Client: Which surface of the target does this nanobody cover? The target is a bacterial plasmid stabilization protein.

Target sequence: MKFRIEKSFARDVDKIYDKRVLKKLRTIISMFEKVETIYEIPHVKKMEGYNTYYRIKISDYRLGIEMISTKEAILVRFLHRKDIYKYFPRKKQK

Starting nanobody: QVQLQESGGGLVQAGGSLRLSCAASGSGFSSRFMGWYRQAPGKQREFVAISIRGLEIYAGSVKGRFTISRDNAKNTVYLQMNSLEPEDTAVYYCNVFAGGGFYWGQGTQVTVSA

A model of the two together, with the target as the first chain:
Amino acid sequence: MKFRIEKSFARDVDKIYDKRVLKKLRTIISMFEKVETIYEIPHVKKMEGYNTYYRIKISDYRLGIEMISTKEAILVRFLHRKDIYKYFPRKKQK
Amino acid sequence: QVQLQESGGGLVQAGGSLRLSCAASGSGFSSRFMGWYRQAPGKQREFVAISIRGLEIYAGSVKGRFTISRDNAKNTVYLQMNSLEPEDTAVYYCNVFAGGGFYWGQGTQVTVSA
Repeated sequence: MKFRIEKSFARDVDKIYDKRVLKKLRTIISMFEKVETIYEIPHVKKMEGYNTYYRIKISDYRLGIEMISTKEAILVRFLHRKDIYKYFPRKKQK
Repeated sequence: QVQLQESGGGLVQAGGSLRLSCAASGSGFSSRFMGWYRQAPGKQREFVAISIRGLEIYAGSVKGRFTISRDNAKNTVYLQMNSLEPEDTAVYYCNVFAGGGFYWGQGTQVTVSA
């Protein structure tokens, strides 16, 4: 399965200094090339009320995913669990 | 604006090595996201290697053979390519995230002959 990185994801990750969290993120991103479906990734859930948005639990952080096909994902957000549900999958910012 | 200049591509025989360089110029370059992508003829651009805050992520097809590195003092990211195979033939693109956006180089051709 292919993936792309959005500007918002890159911006979110730039703010994270915890190497253990980043190492777990690396592991999850590496799985995208090995899996055929998003559901093979541990701790994945589909976002309620949406058709193409998922989140993946990584410690106290959440990786926000948009599936643009069964074979391609967009890495959209990487935020603390207290923040992810306020901003993802919302794409608009004030 | 960030400008990227790739170099180091060329023709090499299978089993050989090449080192790609990507020099970044522009204001305030200190990216924590740097990467290499490649595009073979008739295929979509694919991920090769990404450095995220010093953690390295490789495509499975290149792991153990390719190494991403960087010299922040020179604003340069490198891709050391060892044990090259004909399937590694592609245009290789440097990618950085800086100043709120992604920037791409123009690409450098790598051709691996059998």

Consultant: It covers a mostly helical face, with a neighboring strand and loop, where hydrophobic and charged side chains mix. All structures and binding effects here are predictions from modelled interfaces, not measurements. Numbering runs sequentially along each chain, not by an antibody scheme.

Client: Does arginine 32 to aspartate, in CDR1, make a better or worse binder?

Consultant: A worse one, by prediction. Arg32 rests against the target's Asp14, and the variant has no reliable pose. Facing negative charges probably repel.

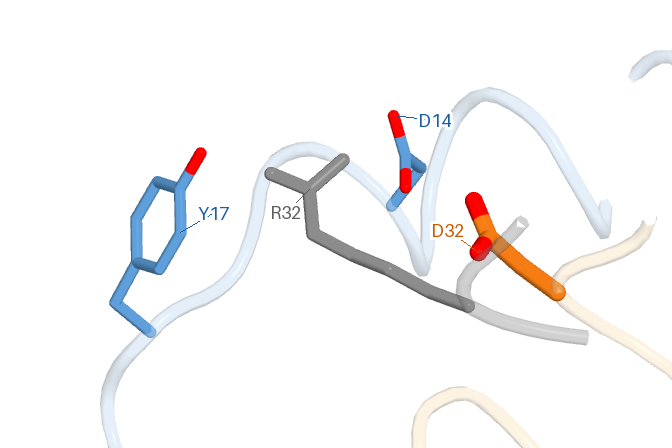
Arginine 32 to aspartate near Asp14 and Tyr17, with old side chains gray, new ones orange and target residues blue. In every panel, a dashed line is a polar contact in that particular model; the text goes by what most predictions agree on, which may be fewer bonds.

Client: Is glycine 101 to glutamine, in CDR3, a step backward?

Consultant: No, a predicted step forward, giving a new best design so far. Glycine grazes the target's Lys7 and glutamine makes no lasting contact, so the contacts don't explain the gain.

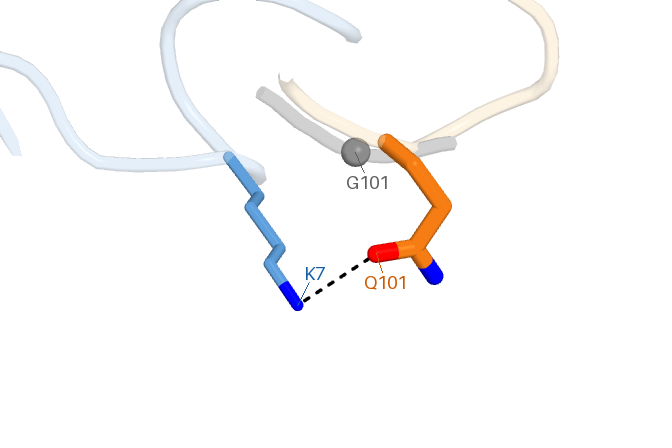
Glycine 101 to glutamine near the target's Lys7.

Client: Does that design lose grip with arginine 32 to lysine?

Consultant: No, its predicted grip stays about the same, and arginine remains. Arginine hydrogen-bonds to the target's Tyr17 and Asp14 backbone, while lysine only brushes Asp14. Positive charge may matter more than those bonds.

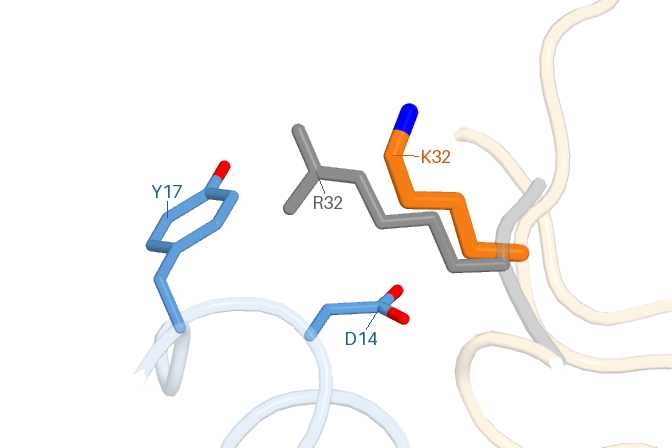
Arginine 32 to lysine near the target's Asp14 and Tyr17.

Client: What is the net effect of leucine 55 to glutamate, in CDR2?

Consultant: A predicted gain, which carries forward. Glutamate keeps leucine's packing against the target's Leu22 and Lys23 and adds a salt bridge to Arg26. That seems to outweigh the binder's Arg32 losing its Asp14 backbone bond.

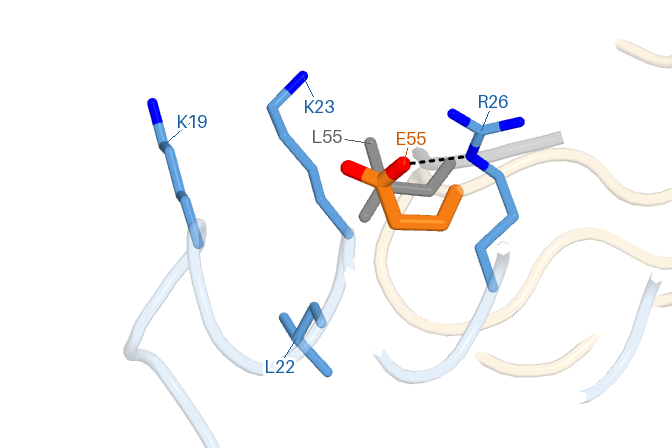
Leucine 55 to glutamate among the target's Lys19, Leu22, Lys23 and Arg26.

Client: Is the binder better or worse with isoleucine 52 to leucine plus glycine 100 to aspartate?

Consultant: Better, as modelled, and both stay. In CDR2, Leu52 keeps the contact with the target's Val13 and also reaches Phe9. In CDR3, Asp100 forms a salt bridge with the target's Arg11, which glycine hardly meets. Either could contribute.

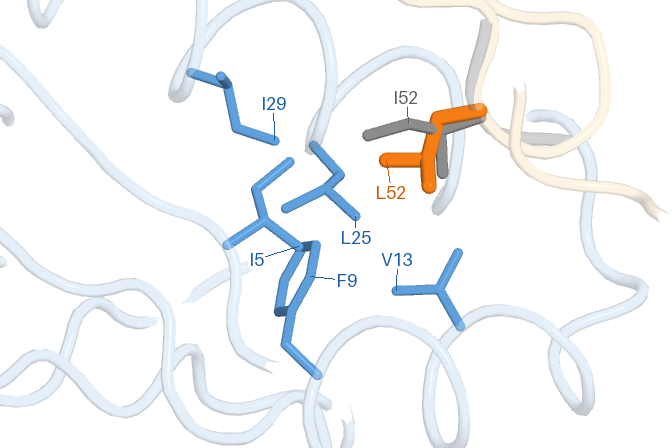
Isoleucine 52 to leucine near the target's Phe9 and Val13.

Client: Would glutamate 55 to aspartate be a step backward?

Consultant: Yes, predicted binding worsens greatly. Aspartate still touches the target's Arg26 but loses the salt bridge and the packing against Leu22 and Lys23. The binder's Leu52 also leaves Phe9 and Val13. The charge is unchanged, so the shorter reach is the likely cause.

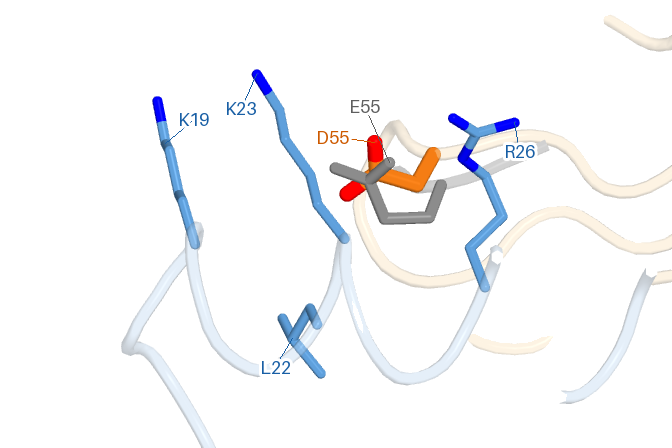
Glutamate 55 to aspartate near the target's Leu22, Lys23 and Arg26.

Client: Does arginine 32 to lysine loosen the grip of the current best design?

Consultant: No, the computed grip is again similar, so arginine stays. The bond to the target's Asp14 backbone gives way to one from lysine's own backbone to Asp14. Either positive residue appears acceptable.

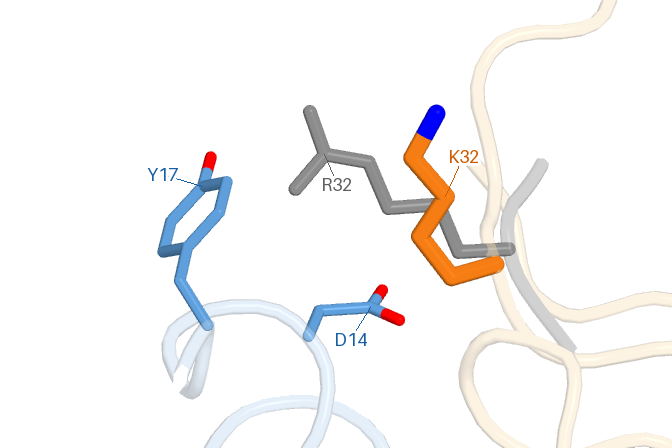
Arginine 32 to lysine beside the target's Asp14 and Tyr17.

Client: What is the net effect of leucine 52 to isoleucine with arginine 53 to leucine?

Consultant: A predicted loss, with a shifted pose. Arg53 hydrogen-bonds to the target's backbone at Val13, Asp14 and Ile16, which leucine's side chain cannot do. Leu53 instead meets Val13 and Leu25 and bonds to Arg26 through its backbone, while Ile52 trades Phe9 and Val13 for Phe3. The blame can't be divided, and neither is kept.

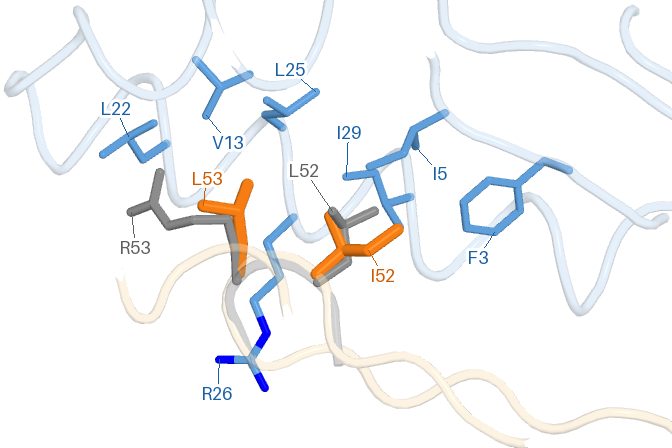
Leucine 52 to isoleucine and arginine 53 to leucine near the target's Phe3, Val13, Leu25 and Arg26, with the old binder overlaid on the new pose.

Client: Does glutamate 55 to serine make a better or worse binder?

Consultant: A far worse one, by prediction. Serine only skims the target's Leu22, Lys23 and Arg26, and the salt bridge disappears. Since leucine is workable here and aspartate fares badly, the position seems to need length first, with charge a bonus.

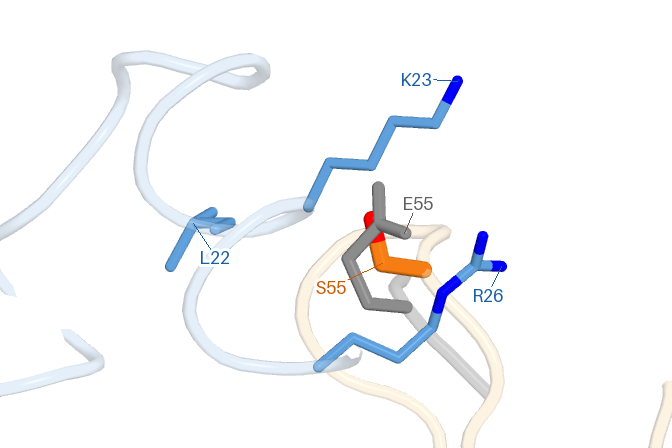
Glutamate 55 to serine near the target's Leu22, Lys23 and Arg26.

Client: Is aspartate 100 to leucine a step backward?

Consultant: Yes, modelled binding worsens. Leucine lies against the target's Arg11 but cannot form aspartate's salt bridge, which suggests that the charge pairing itself helps.

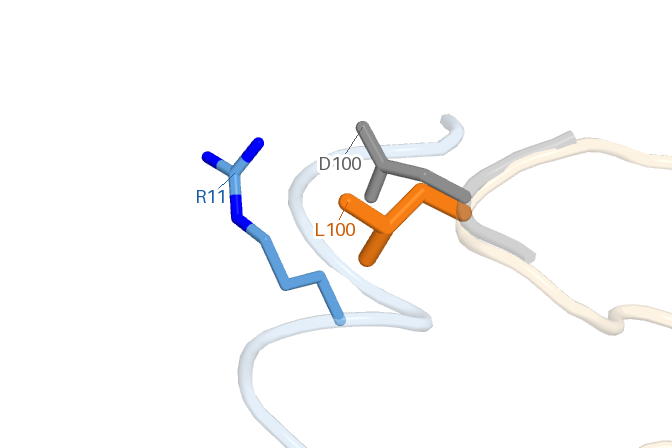
Aspartate 100 to leucine beside the target's Arg11.

Client: Would arginine 53 to glutamate cost the binder grip?

Consultant: Yes, the predicted grip loosens sharply. Glutamate keeps only the contact with the target's Leu22. It cannot donate hydrogen bonds to backbone carbonyls, and it brings negative charge near Asp14. The binder's Arg32 picks up backbone bonds to Val13 and Ile16, apparently without compensating.

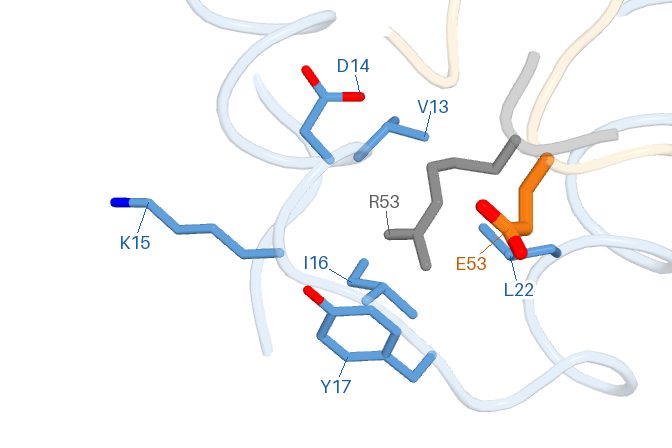
Arginine 53 to glutamate near the target's Val13, Asp14, Ile16 and Leu22.

Client: What is the net effect of leucine 52 to tyrosine?

Consultant: A computed loss. Tyrosine keeps the target's Val13, adds Leu22 and Leu25, and bonds to the backbone of Leu22 and Arg26. However, it gives up Phe9, and the binder's Arg53 loses its Val13 backbone bond. The ring may fit less comfortably despite touching more.

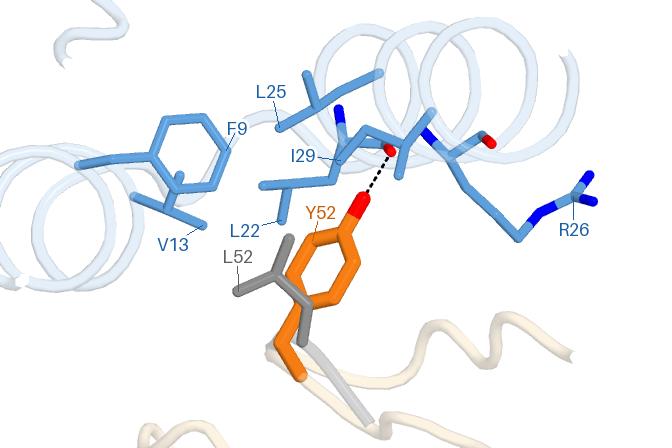
Leucine 52 to tyrosine among the target's Phe9, Val13, Leu22, Leu25 and Arg26.

Client: Is the binder better or worse with arginine 53 to tyrosine?

Consultant: Far worse, as modelled. Arginine's backbone bonds and packing vanish, and tyrosine merely grazes the target's Lys19. A rigid ring probably cannot settle where flexible arginine does.

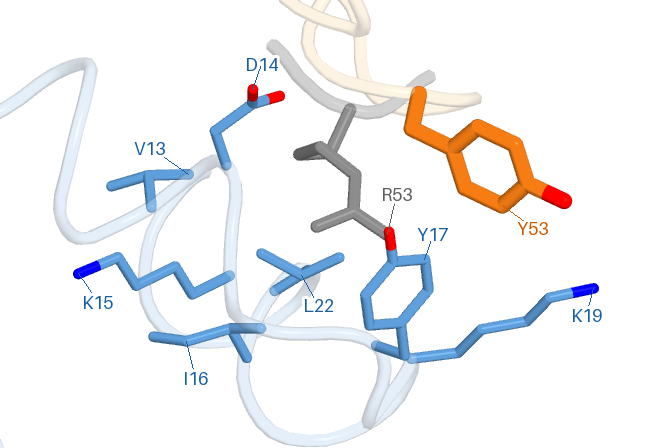
Arginine 53 to tyrosine near the target's Val13, Asp14, Ile16 and Lys19.

Client: Would phenylalanine 33 to valine, in CDR1, be a step backward?

Consultant: No, a predicted step forward, and it becomes the best design so far. Phenylalanine touches the target's Ile5, whereas valine sits against Ala10. A compact side chain may nestle better against that helix, though the contacts hardly explain the gain, and the binder's Arg53 loses its Val13 backbone bond.

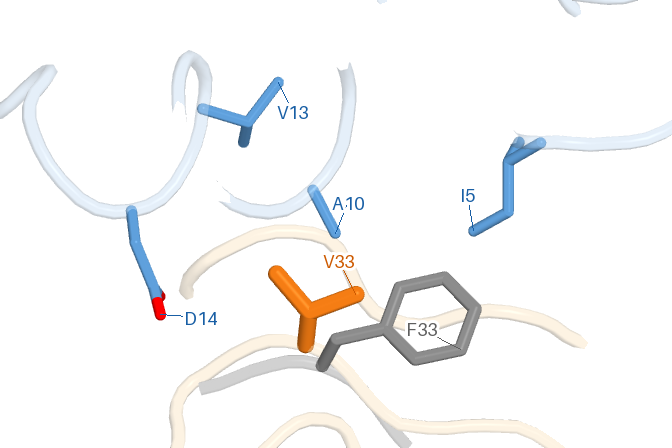
Phenylalanine 33 to valine near the target's Ile5 and Ala10.

Client: Does phenylalanine 97 to isoleucine, in CDR3, loosen the grip?

Consultant: Yes, the predicted grip loosens. The ring spans the target's Lys7, Ala10 and Arg11, while isoleucine meets Ala10 and Asp14. The binder's Arg32 gains a salt bridge to Asp14, but its Ile50 and Leu52 lose the target's Phe3 and Phe9. A broad ring seems better suited to covering the lysine and arginine stems.

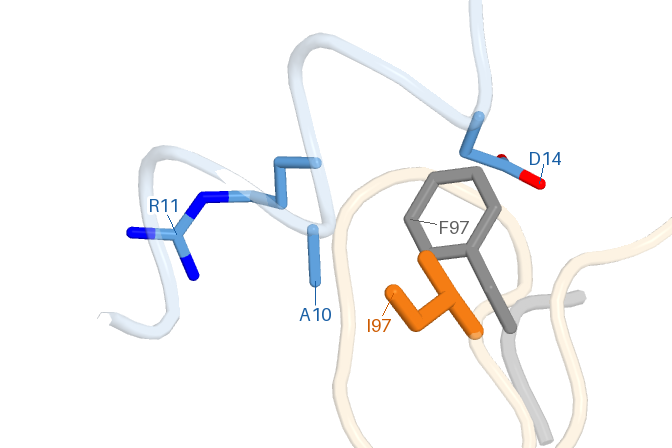
Phenylalanine 97 to isoleucine near the target's Ala10, Arg11 and Asp14, with the old binder overlaid on the new pose.

Client: What is the net effect of arginine 53 to glycine with glutamate 56 to asparagine?

Consultant: No net effect is predicted, and neither is kept. Glycine scarcely meets the target's Val13 and Leu22, and position 56 only brushes Arg26 either way. The binder's Arg32 takes over the Asp14 and Ile16 backbone bonds and the Tyr17 contact. It also gains backbone bonds in poorer position 53 variants, so perhaps glycine additionally avoids an ill-fitting side chain. Asparagine's share is unknown.

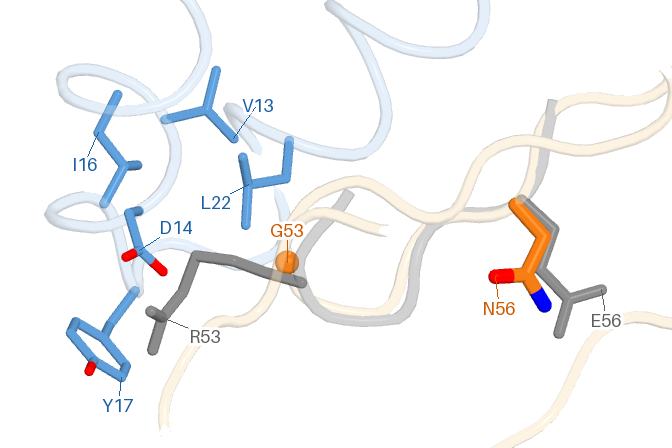
Arginine 53 to glycine and glutamate 56 to asparagine near the target's Val13, Asp14, Ile16 and Tyr17.

Client: Does arginine 53 to tyrosine with glutamate 56 to tryptophan make a better or worse binder?

Consultant: A far worse one, by prediction. Tyrosine lies against the target's Lys19 and Leu22 without arginine's backbone bonds, and tryptophan finds no stable partner. The binder's Arg32 steps in again, but its Glu55 loses Leu22 and Lys23. Tyrosine fares badly alone too, making it the likelier cause.

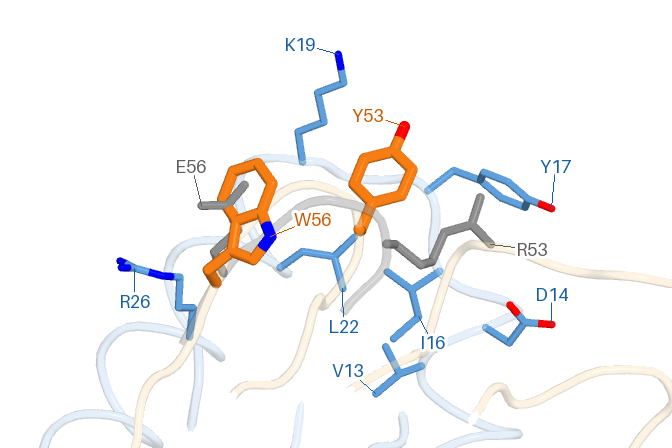
Arginine 53 to tyrosine and glutamate 56 to tryptophan near the target's Asp14, Lys19, Leu22 and Arg26.

Client: Is isoleucine 57 to glutamine with phenylalanine 97 to valine a step backward?

Consultant: Yes, predicted binding worsens greatly, and no dependable pose emerges. Ile57 in CDR2 normally covers the target's Arg26 and Ile29, and Phe97 covers Lys7, Ala10 and Arg11. Weakening both hydrophobic patches may be too much, though the effects can't be separated.

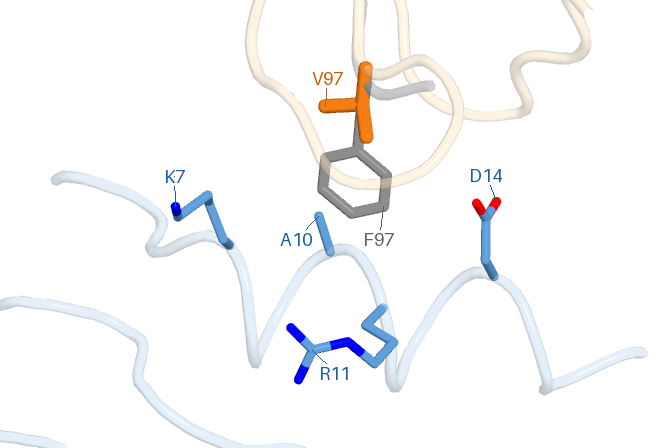
Phenylalanine 97 to valine near the target's Lys7, Ala10 and Arg11, with the variant overlaid on the earlier pose.

Client: Which design is best overall?

Consultant: The one combining phenylalanine 33 to valine, isoleucine 52 to leucine, leucine 55 to glutamate, glycine 100 to aspartate and glycine 101 to glutamine. It is predicted to bind far better than the start, with a confidently modelled interface.

Final sequence: QVQLQESGGGLVQAGGSLRLSCAASGSGFSSRVMGWYRQAPGKQREFVAISLRGEEIYAGSVKGRFTISRDNAKNTVYLQMNSLEPEDTAVYYCNVFAGDQFYWGQGTQVTVSA

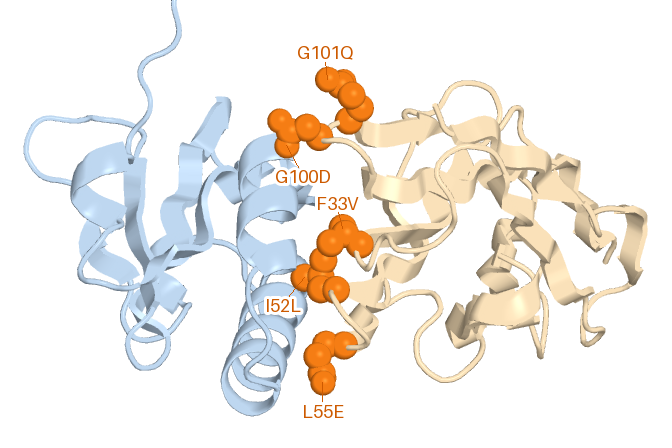
The final complex, with the target pale blue, the binder pale orange and the changed side chains as orange spheres.

Client: What does this target want from a binder?

Consultant: The predictions favor acidic partners for its arginines: a long glutamate at binder position 55 for Arg26, and aspartate at 100 for Arg11. Around the target's Asp14 and adjoining loop, they favor a positive residue at 32 and arginine at 53, although glycine there is tolerated alongside Asn56.

For packing, they favor compact valine at 33 against the target's Ala10, leucine at 52 against Phe9 and Val13, and phenylalanine at 97 across Lys7 to Arg11. The binder's Phe47, Ile50, Ile57 and Phe102 complete the hydrophobic surface but are not tested individually, and Gln101 helps for unclear reasons.

They disfavor acids at 32 or 53, tyrosine at 52 or 53, short side chains at 55, leucine at 100, and smaller branched replacements for the ring at 97.